Shaping a nanobody against a carrier domain

A surface that mixes hydrophobic side chains with carboxylates poses a double problem: a binder has to shield the greasy parts from water while giving any acid it covers a polar partner. The target here, a carrier domain-containing protein from Planctomycetaceae, offers such a surface, mostly on helices. All structures and binding effects below are computational estimates and would have to be confirmed by experiment.

Target sequence: MQKTEFLELLDELFDLQPGTVQATDDIQKIPGWGSLSFVGLIALIDEEYGVEISPTQILGSGQVNELITQIQTALTARQAA

Starting nanobody (VHH): QVQLVESGGGLVQAGDSLTLSCAASGRIDSIGIMGWFRQHPGKEREFVASINGRRGSLYYADSVKGRFTISRDDVKNMVYLQMNSLKPEDTAVYYCAAVVVQRPGGGREFRLYWGQGTQVTVSS

The predicted pose of the binder on its target:
Amino acid sequence: MQKTEFLELLDELFDLQPGTVQATDDIQKIPGWGSLSFVGLIALIDEEYGVEISPTQILGSGQVNELITQIQTALTARQAA
Amino acid sequence: QVQLVESGGGLVQAGDSLTLSCAASGRIDSIGIMGWFRQHPGKEREFVASINGRRGSLYYADSVKGRFTISRDDVKNMVYLQMNSLKPEDTAVYYCAAVVVQRPGGGREFRLYWGQGTQVTVSS
Repeated sequence: MQKTEFLELLDELFDLQPGTVQATDDIQKIPGWGSLSFVGLIALIDEEYGVEISPTQILGSGQVNELITQIQTALTARQAA
Repeated sequence: QVQLVESGGGLVQAGDSLTLSCAASGRIDSIGIMGWFRQHPGKEREFVASINGRRGSLYYADSVKGRFTISRDDVKNMVYLQMNSLKPEDTAVYYCAAVVVQRPGGGREFRLYWGQGTQVTVSS
């Protein structure tokens, strides 16, 4: 998983200029966050990385880097299976 | 283009059951996740339930868990929300939502679609 590439995917999802989303940003304070954005985020993560992160995991992640950690953990668990 | 049309709303009594339907039409081959949201009077839309079409995974808001069931009919491109043990607090406009993934020219694009909404009113 390339962290910089994931941040760019978030910029695209939220319709922001490239380089806007930072790993230290609060996910729910990203411009464009709304009721559909976390469903879109689940779909993005599934499509790009082949892992599933629940709505509860996203809402509990706080900063983007915490979400990145959960994705990396899920990728490791998938490989061990 | 994807269109979502909700149906099945209405006026019911507390304790009743109701099934909402969402029909997807248009370019639907890339729909990844579908779900239901609701908007109470004077408030923002809140998440109710979602179904991942690729994985079949189901998610529910805590307020509806055990009472509501989401399901999908891939042949008919329908998503259903079975609502049991309805409460006055469930009164809201219910919206179907879909995430569509498109890959024009090898790149990926995500698009978010809403239906028009269907009113559910639960009397005590």

Numbering runs sequentially along each chain, without an antibody scheme. Initially, the nanobody's Ile33, Phe37, Phe47 and Val99 cover a patch that includes the target's Leu36, Phe38, Val39 and Ile42. CDR2 faces the target's Asp46 and Glu52, and CDR3 reaches Glu47 and Glu48. Every substitution is in the nanobody, and each candidate is built on and compared with the baseline, the best design so far.

The first candidate combines R54Y, R108Y and Y113R, and its predicted effect is negative. Arg54 in CDR2 and Arg108 in CDR3 form salt bridges with the target's Asp46 and Glu48, while Tyr113 only grazes its Leu36. No reliable pose emerges, plausibly because neutral tyrosines cannot replace that charge pairing.

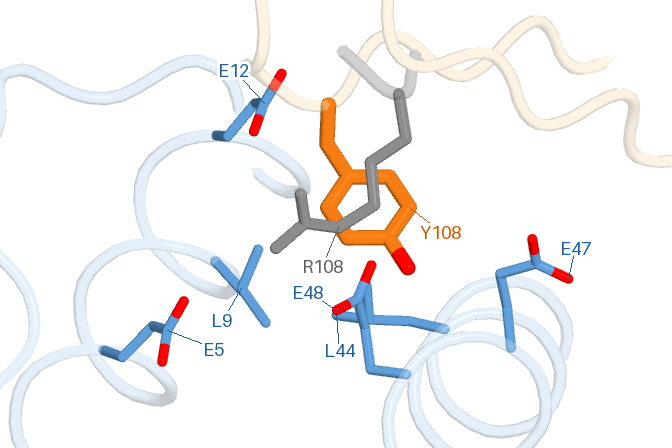
R108Y, overlaid on the baseline pose near Glu12 and Glu48, with the old side chain gray, the new one orange and target residues blue. The close-ups each come from a single predicted structure, whose polar contacts are dashed; some don't hold up in repeat predictions, and the text doesn't count them.

R54K, S57G and V101I together leave predicted binding about level. Lys54 pairs with the target's Glu47 instead of Asp46, Gly57 hydrogen-bonds to Glu52 through its backbone, and Ile101 rests against Glu47 as valine did. The baseline stays.

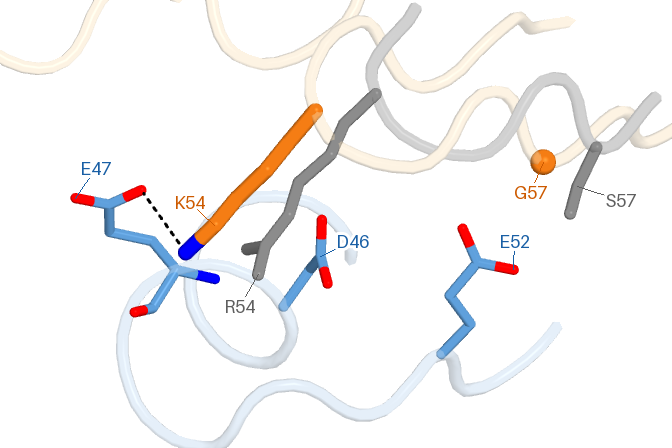
R54K and S57G with target Asp46, Glu47 and Glu52.

G32S, in CDR1, makes no appreciable difference in silico and is not kept. Glycine has no steady contact, and serine merely brushes the target's Ala43 and Glu47.

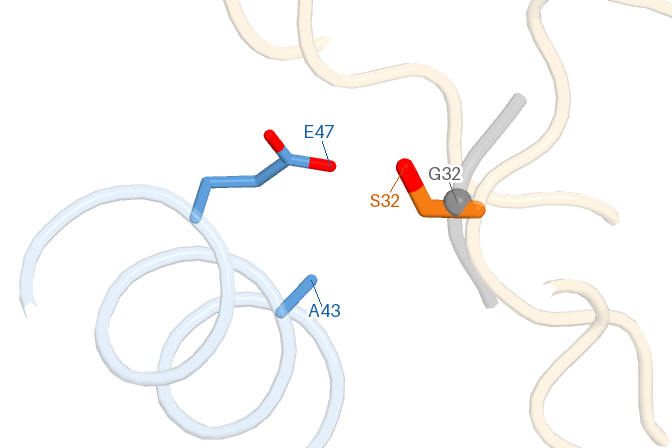
G32S beside target Ala43 and Glu47.

The predicted effect of F110Y is neutral. This CDR3 ring still lies against the target's Leu44 and Glu47, and its new hydroxyl allows a hydrogen bond to Glu48. The nanobody's Asn52 meanwhile loses its bond to Glu52, perhaps offsetting the gain.

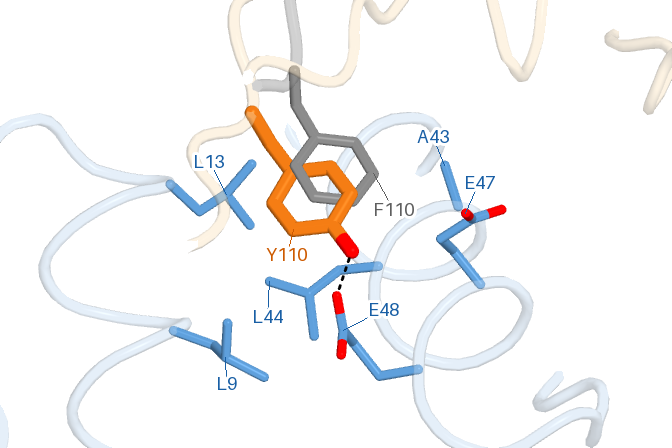
F110Y with target Leu44, Glu47 and Glu48.

S57T also performs much like the baseline in silico. Threonine preserves the hydrogen bond to the target's Glu52 and adds some packing there, without earning a place.

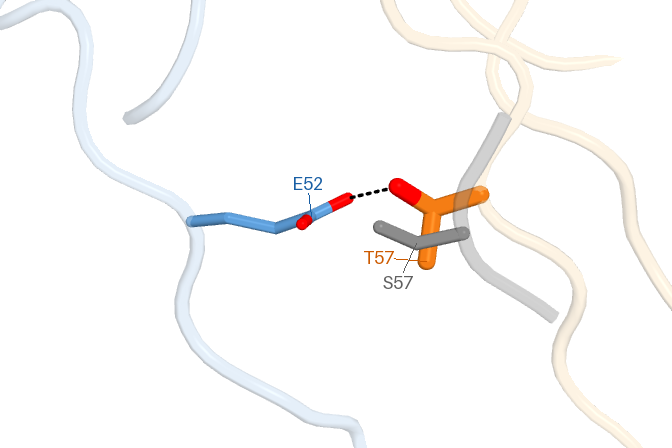
S57T next to target Glu52.

Combining R54W, S57T and Y113R is predicted to diminish binding, and the complex cannot be modelled with confidence. Tryptophan cannot reproduce Arg54's salt bridge to the target's Asp46. Since S57T alone is tolerated, suspicion falls on the other substitutions, but both candidates with an aromatic residue at 54 also carry Y113R, so the causes remain entangled.

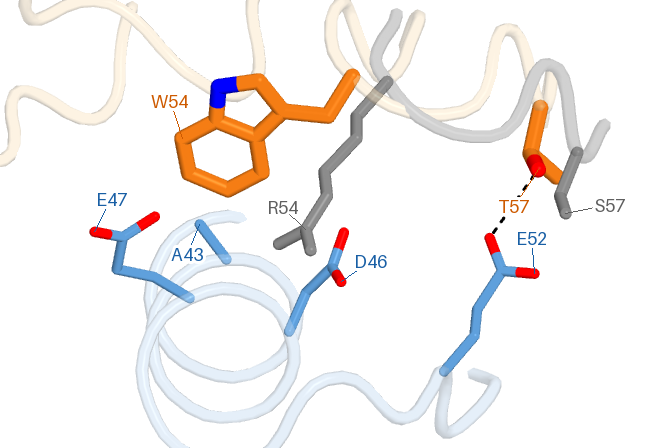
R54W and S57T near target Asp46 and Glu52.

G32S paired with N52T outperforms in silico and becomes the baseline. Ser32 now hydrogen-bonds to the target's Glu47. In CDR2, Asn52 bonded to Asp46 and Glu52, whereas Thr52 bonds to Asp46 and packs against it. The pose shifts, bringing the nanobody's Ser57 to Asp46 and its Phe47 onto Ile42. Because G32S alone changes little, the gain probably comes from threonine's compact, hydroxyl-bearing side chain or from the pair acting together.

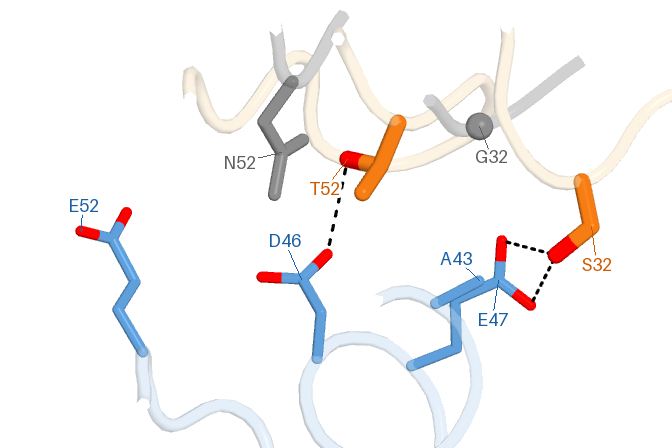
N52T and G32S with target Ala43, Asp46, Glu47 and Glu52.

R111Y is predicted to boost binding and is carried forward. Arginine and tyrosine alike only skim the target's Leu36 from this CDR3 position, so the contacts do not explain the gain.

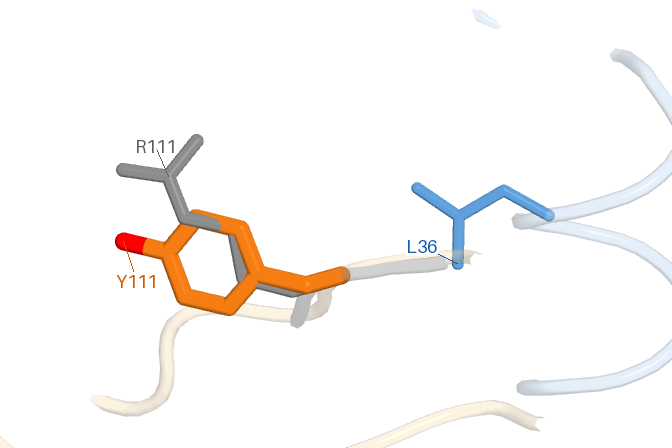
R111Y near target Leu36.

Y59F with F110M has a strongly negative predicted effect. In the current baseline, CDR2's Tyr59 lies against the target's Ile42, Glu52 and Pro55 and hydrogen-bonds to Asp46, while Phe110 covers Glu12, Leu13 and Leu36. The candidate has no dependable pose. Losing the hydroxyl at 59, the rigid ring at 110, or both could be responsible.

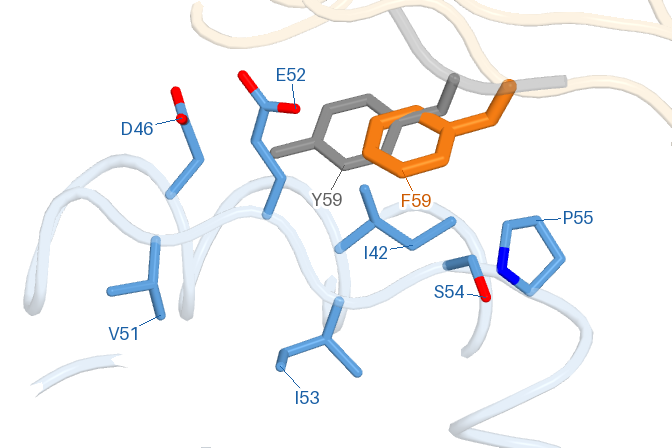
Y59F among target Ile42, Asp46, Glu52 and Pro55.

I33M, S50K and S57K underperform badly in silico, leaving the binding geometry unresolved. Ile33 sits on the target's Val39, Ile42 and Ala43, Ser50 just reaches Ile42, and Ser57 bonds to Asp46 and Glu52. Despite the nearby acids, long lysines may not fit these small CDR2 positions, and flexible methionine may fill isoleucine's place poorly.

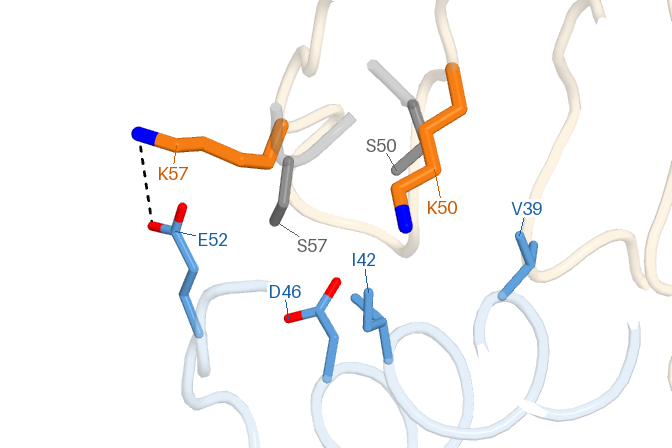
S57K and S50K near target Ile42, Asp46 and Glu52.

For I28T, S50G and G107S, the predicted effect is positive, and all three enter the baseline. CDR1 position 28 has no steady target contact before or after, Gly50 gives up serine's faint touch on Ile42, and CDR3 position 107 stays marginal to Glu12. The nanobody's Phe47 gains packing on Val39, possibly because trimming position 50 makes room, though no substitution can be credited alone.

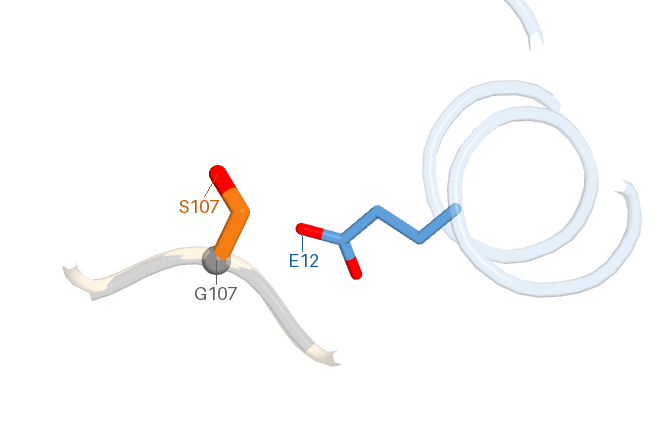
G107S beside target Glu12.

L58R with S107G leaves the prediction essentially unchanged and is not adopted. CDR2 position 58 loses a slight contact with the target's Glu52, and Gly107 remains at the fringe of Glu12, where Arg108 gains a backbone hydrogen bond. This hints that Ser107 contributes little by itself.

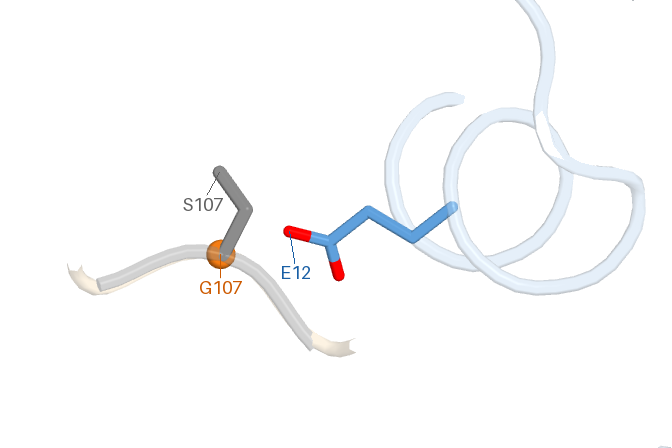
S107G beside target Glu12.

T52I and S107K are predicted to diminish binding sharply, and no credible pose is found. Thr52 nestles among the target's Ala43, Asp46 and Glu47, hydrogen-bonding to Asp46. Isoleucine keeps the branching but offers the carboxylate no partner, a likelier cause than lysine at the peripheral position 107.

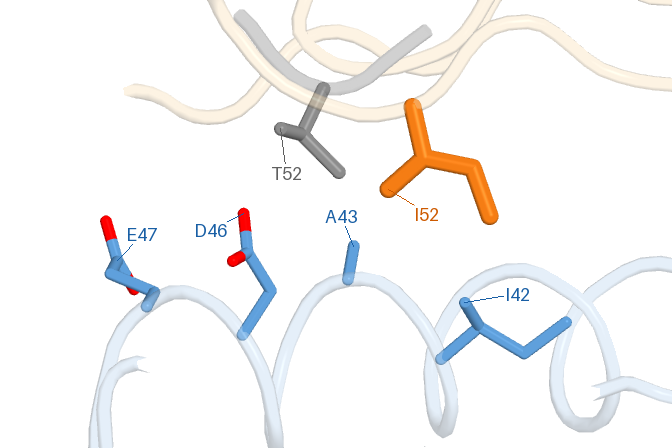
T52I with target Ala43, Asp46 and Glu47.

S32R falls far below the baseline in silico. Serine by now only brushes the target's Ala43 and Glu47, while arginine forms a salt bridge with Glu47. The nanobody's Arg55 also approaches the target's like-charged Arg78, but that happens without penalty in the R54K candidate. The contacts leave the loss largely unexplained, and show that a new salt bridge need not help.

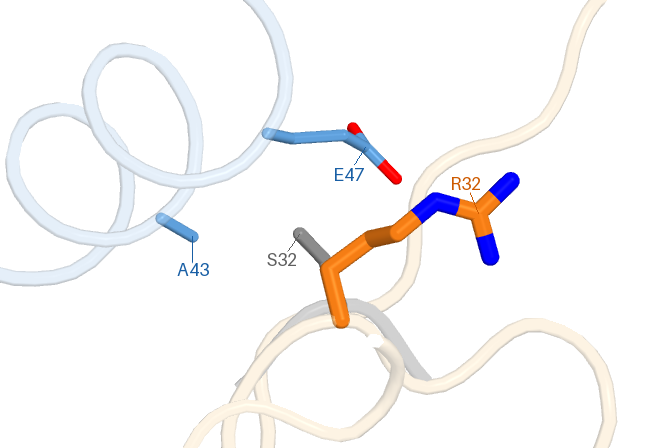
S32R beside target Ala43 and Glu47.

The predicted effect of I33G is severely negative, with no trustworthy pose. Glycine removes the CDR1 side chain that covers the target's Val39, Ile42 and Ala43. As the only change, it strongly suggests that this hydrophobic packing anchors the interface.

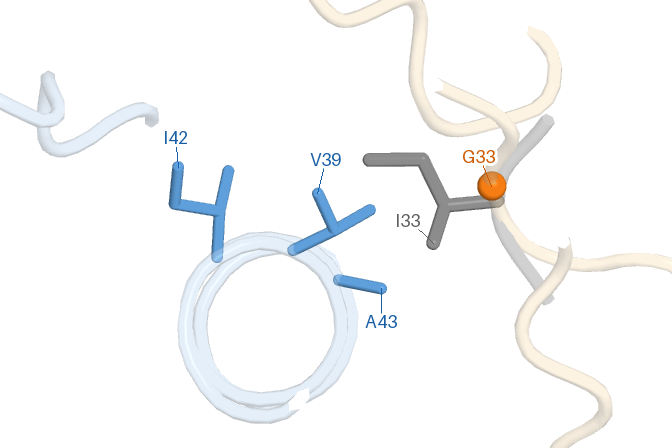
I33G opposite target Val39, Ile42 and Ala43.

S57T with R108G underperforms by a wide margin in silico. Thr57 keeps the hydrogen bond to the target's Asp46 but loses the one to Glu52. Gly108 forfeits arginine's salt bridges to Glu12 and Glu48, and the nanobody's Val99 and Phe110 slip off Leu36. The lost arginine is a reasonable suspect, but S57T was tolerated only in the earlier pose and may matter here.

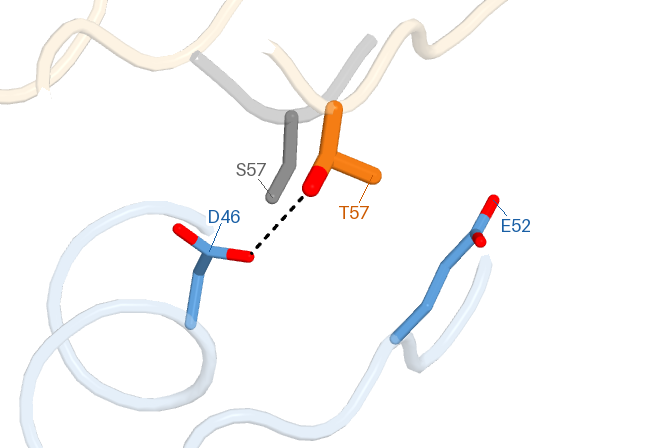
S57T with target Asp46 and Glu52.

Together, T52N and F110Y are predicted to weaken binding greatly. Asn52 barely reaches the target's Asp46, to which threonine bonded, and Tyr110 keeps Leu13 but trades Glu12 and Leu36 for Leu44. The pose shifts, and the nanobody's Ser57 also loses its bond to Asp46. The reversion at 52 may undo the arrangement that appeared with threonine, although tyrosine could contribute.

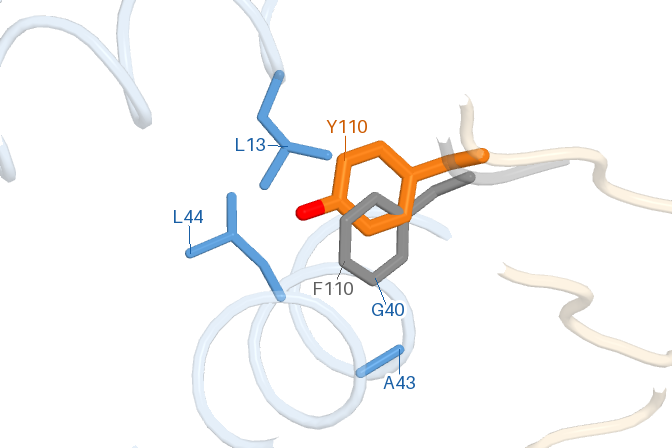
F110Y near target Leu13 and Leu44, with the old binder overlaid on the new pose.

S57G, Y59L and R108K have a large negative predicted effect, and the nanobody cannot be placed reliably. The first two remove hydroxyls that bond to the target's Asp46, and leucine also lacks the ring that spans Ile42 and Pro55. Lysine retains the charge at 108, but may not bridge Glu12 and Glu48 as arginine's broad guanidinium does.

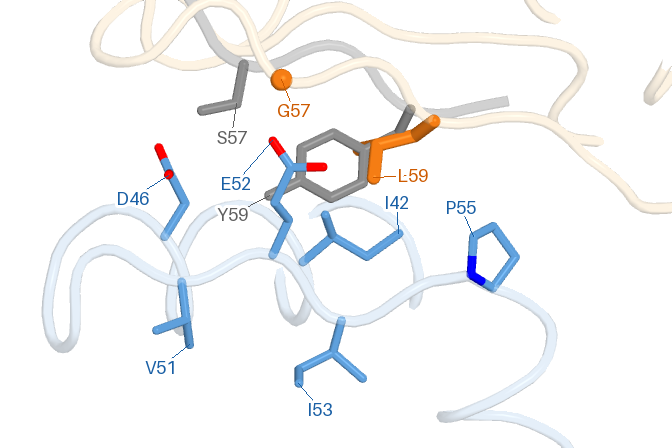
Y59L and S57G near target Ile42, Asp46, Glu52 and Pro55.

Y59R, R108S and L112F underperform heavily in silico, again without a convincing pose. They remove Tyr59's ring and hydroxyl from the target's Ile42 and Asp46, take away the charge facing Glu12 and Glu48, and enlarge the CDR3 leucine resting on Ser35 and Leu36. Any of these could account for the loss.

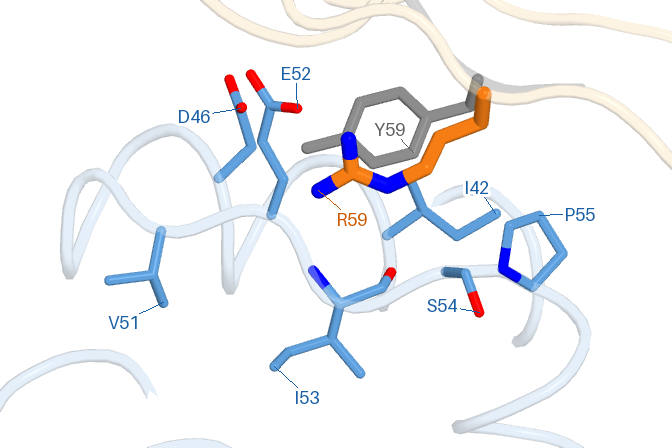
Y59R, overlaid on the baseline pose, near target Ile42, Asp46 and Pro55.

The best design carries I28T, G32S, S50G, N52T, G107S and R111Y. It far outperforms the starting nanobody in silico, and its interface is predicted with confidence.

Final sequence: QVQLVESGGGLVQAGDSLTLSCAASGRTDSISIMGWFRQHPGKEREFVAGITGRRGSLYYADSVKGRFTISRDDVKNMVYLQMNSLKPEDTAVYYCAAVVVQRPGGSREFYLYWGQGTQVTVSS

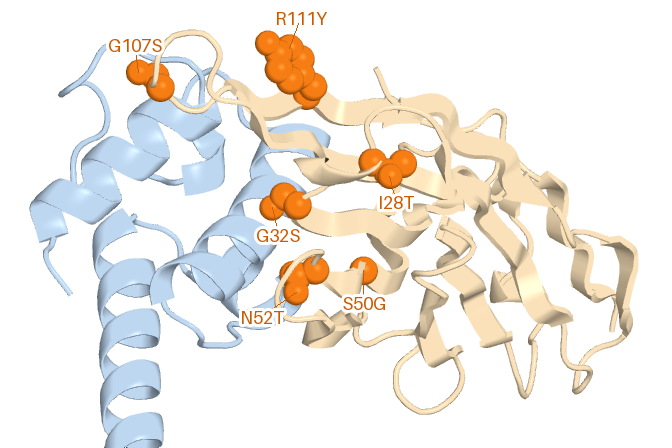
The final complex, with the target pale blue, the nanobody pale orange and side chains that differ from the start as orange spheres.

The predictions favor a binder that covers the target's Leu36, Phe38, Val39 and Ile42 with hydrophobic side chains. Ile33 has the clearest support, and the nanobody's Phe37, Phe47, Val99, Phe110 and Leu112 complete the cover. Around the target's Asp46, they favor hydroxyls from Thr52, Ser57 and Tyr59, flanked by the charge of Arg55. Arg108 suits the target's Glu12 and Glu48, while glycine at 50 and tyrosine at 111 belong to favorable candidates for less certain reasons.

The changes to avoid are stripping the side chain from 33, placing arginine at 32 and, on evidence from combined substitutions, replacing Thr52, Tyr59 or Arg108 or putting lysines at 50 and 57. Acidic as this target is, the predictions favor close hydrophobic packing and well-placed hydrogen bonds over simply adding positive charge.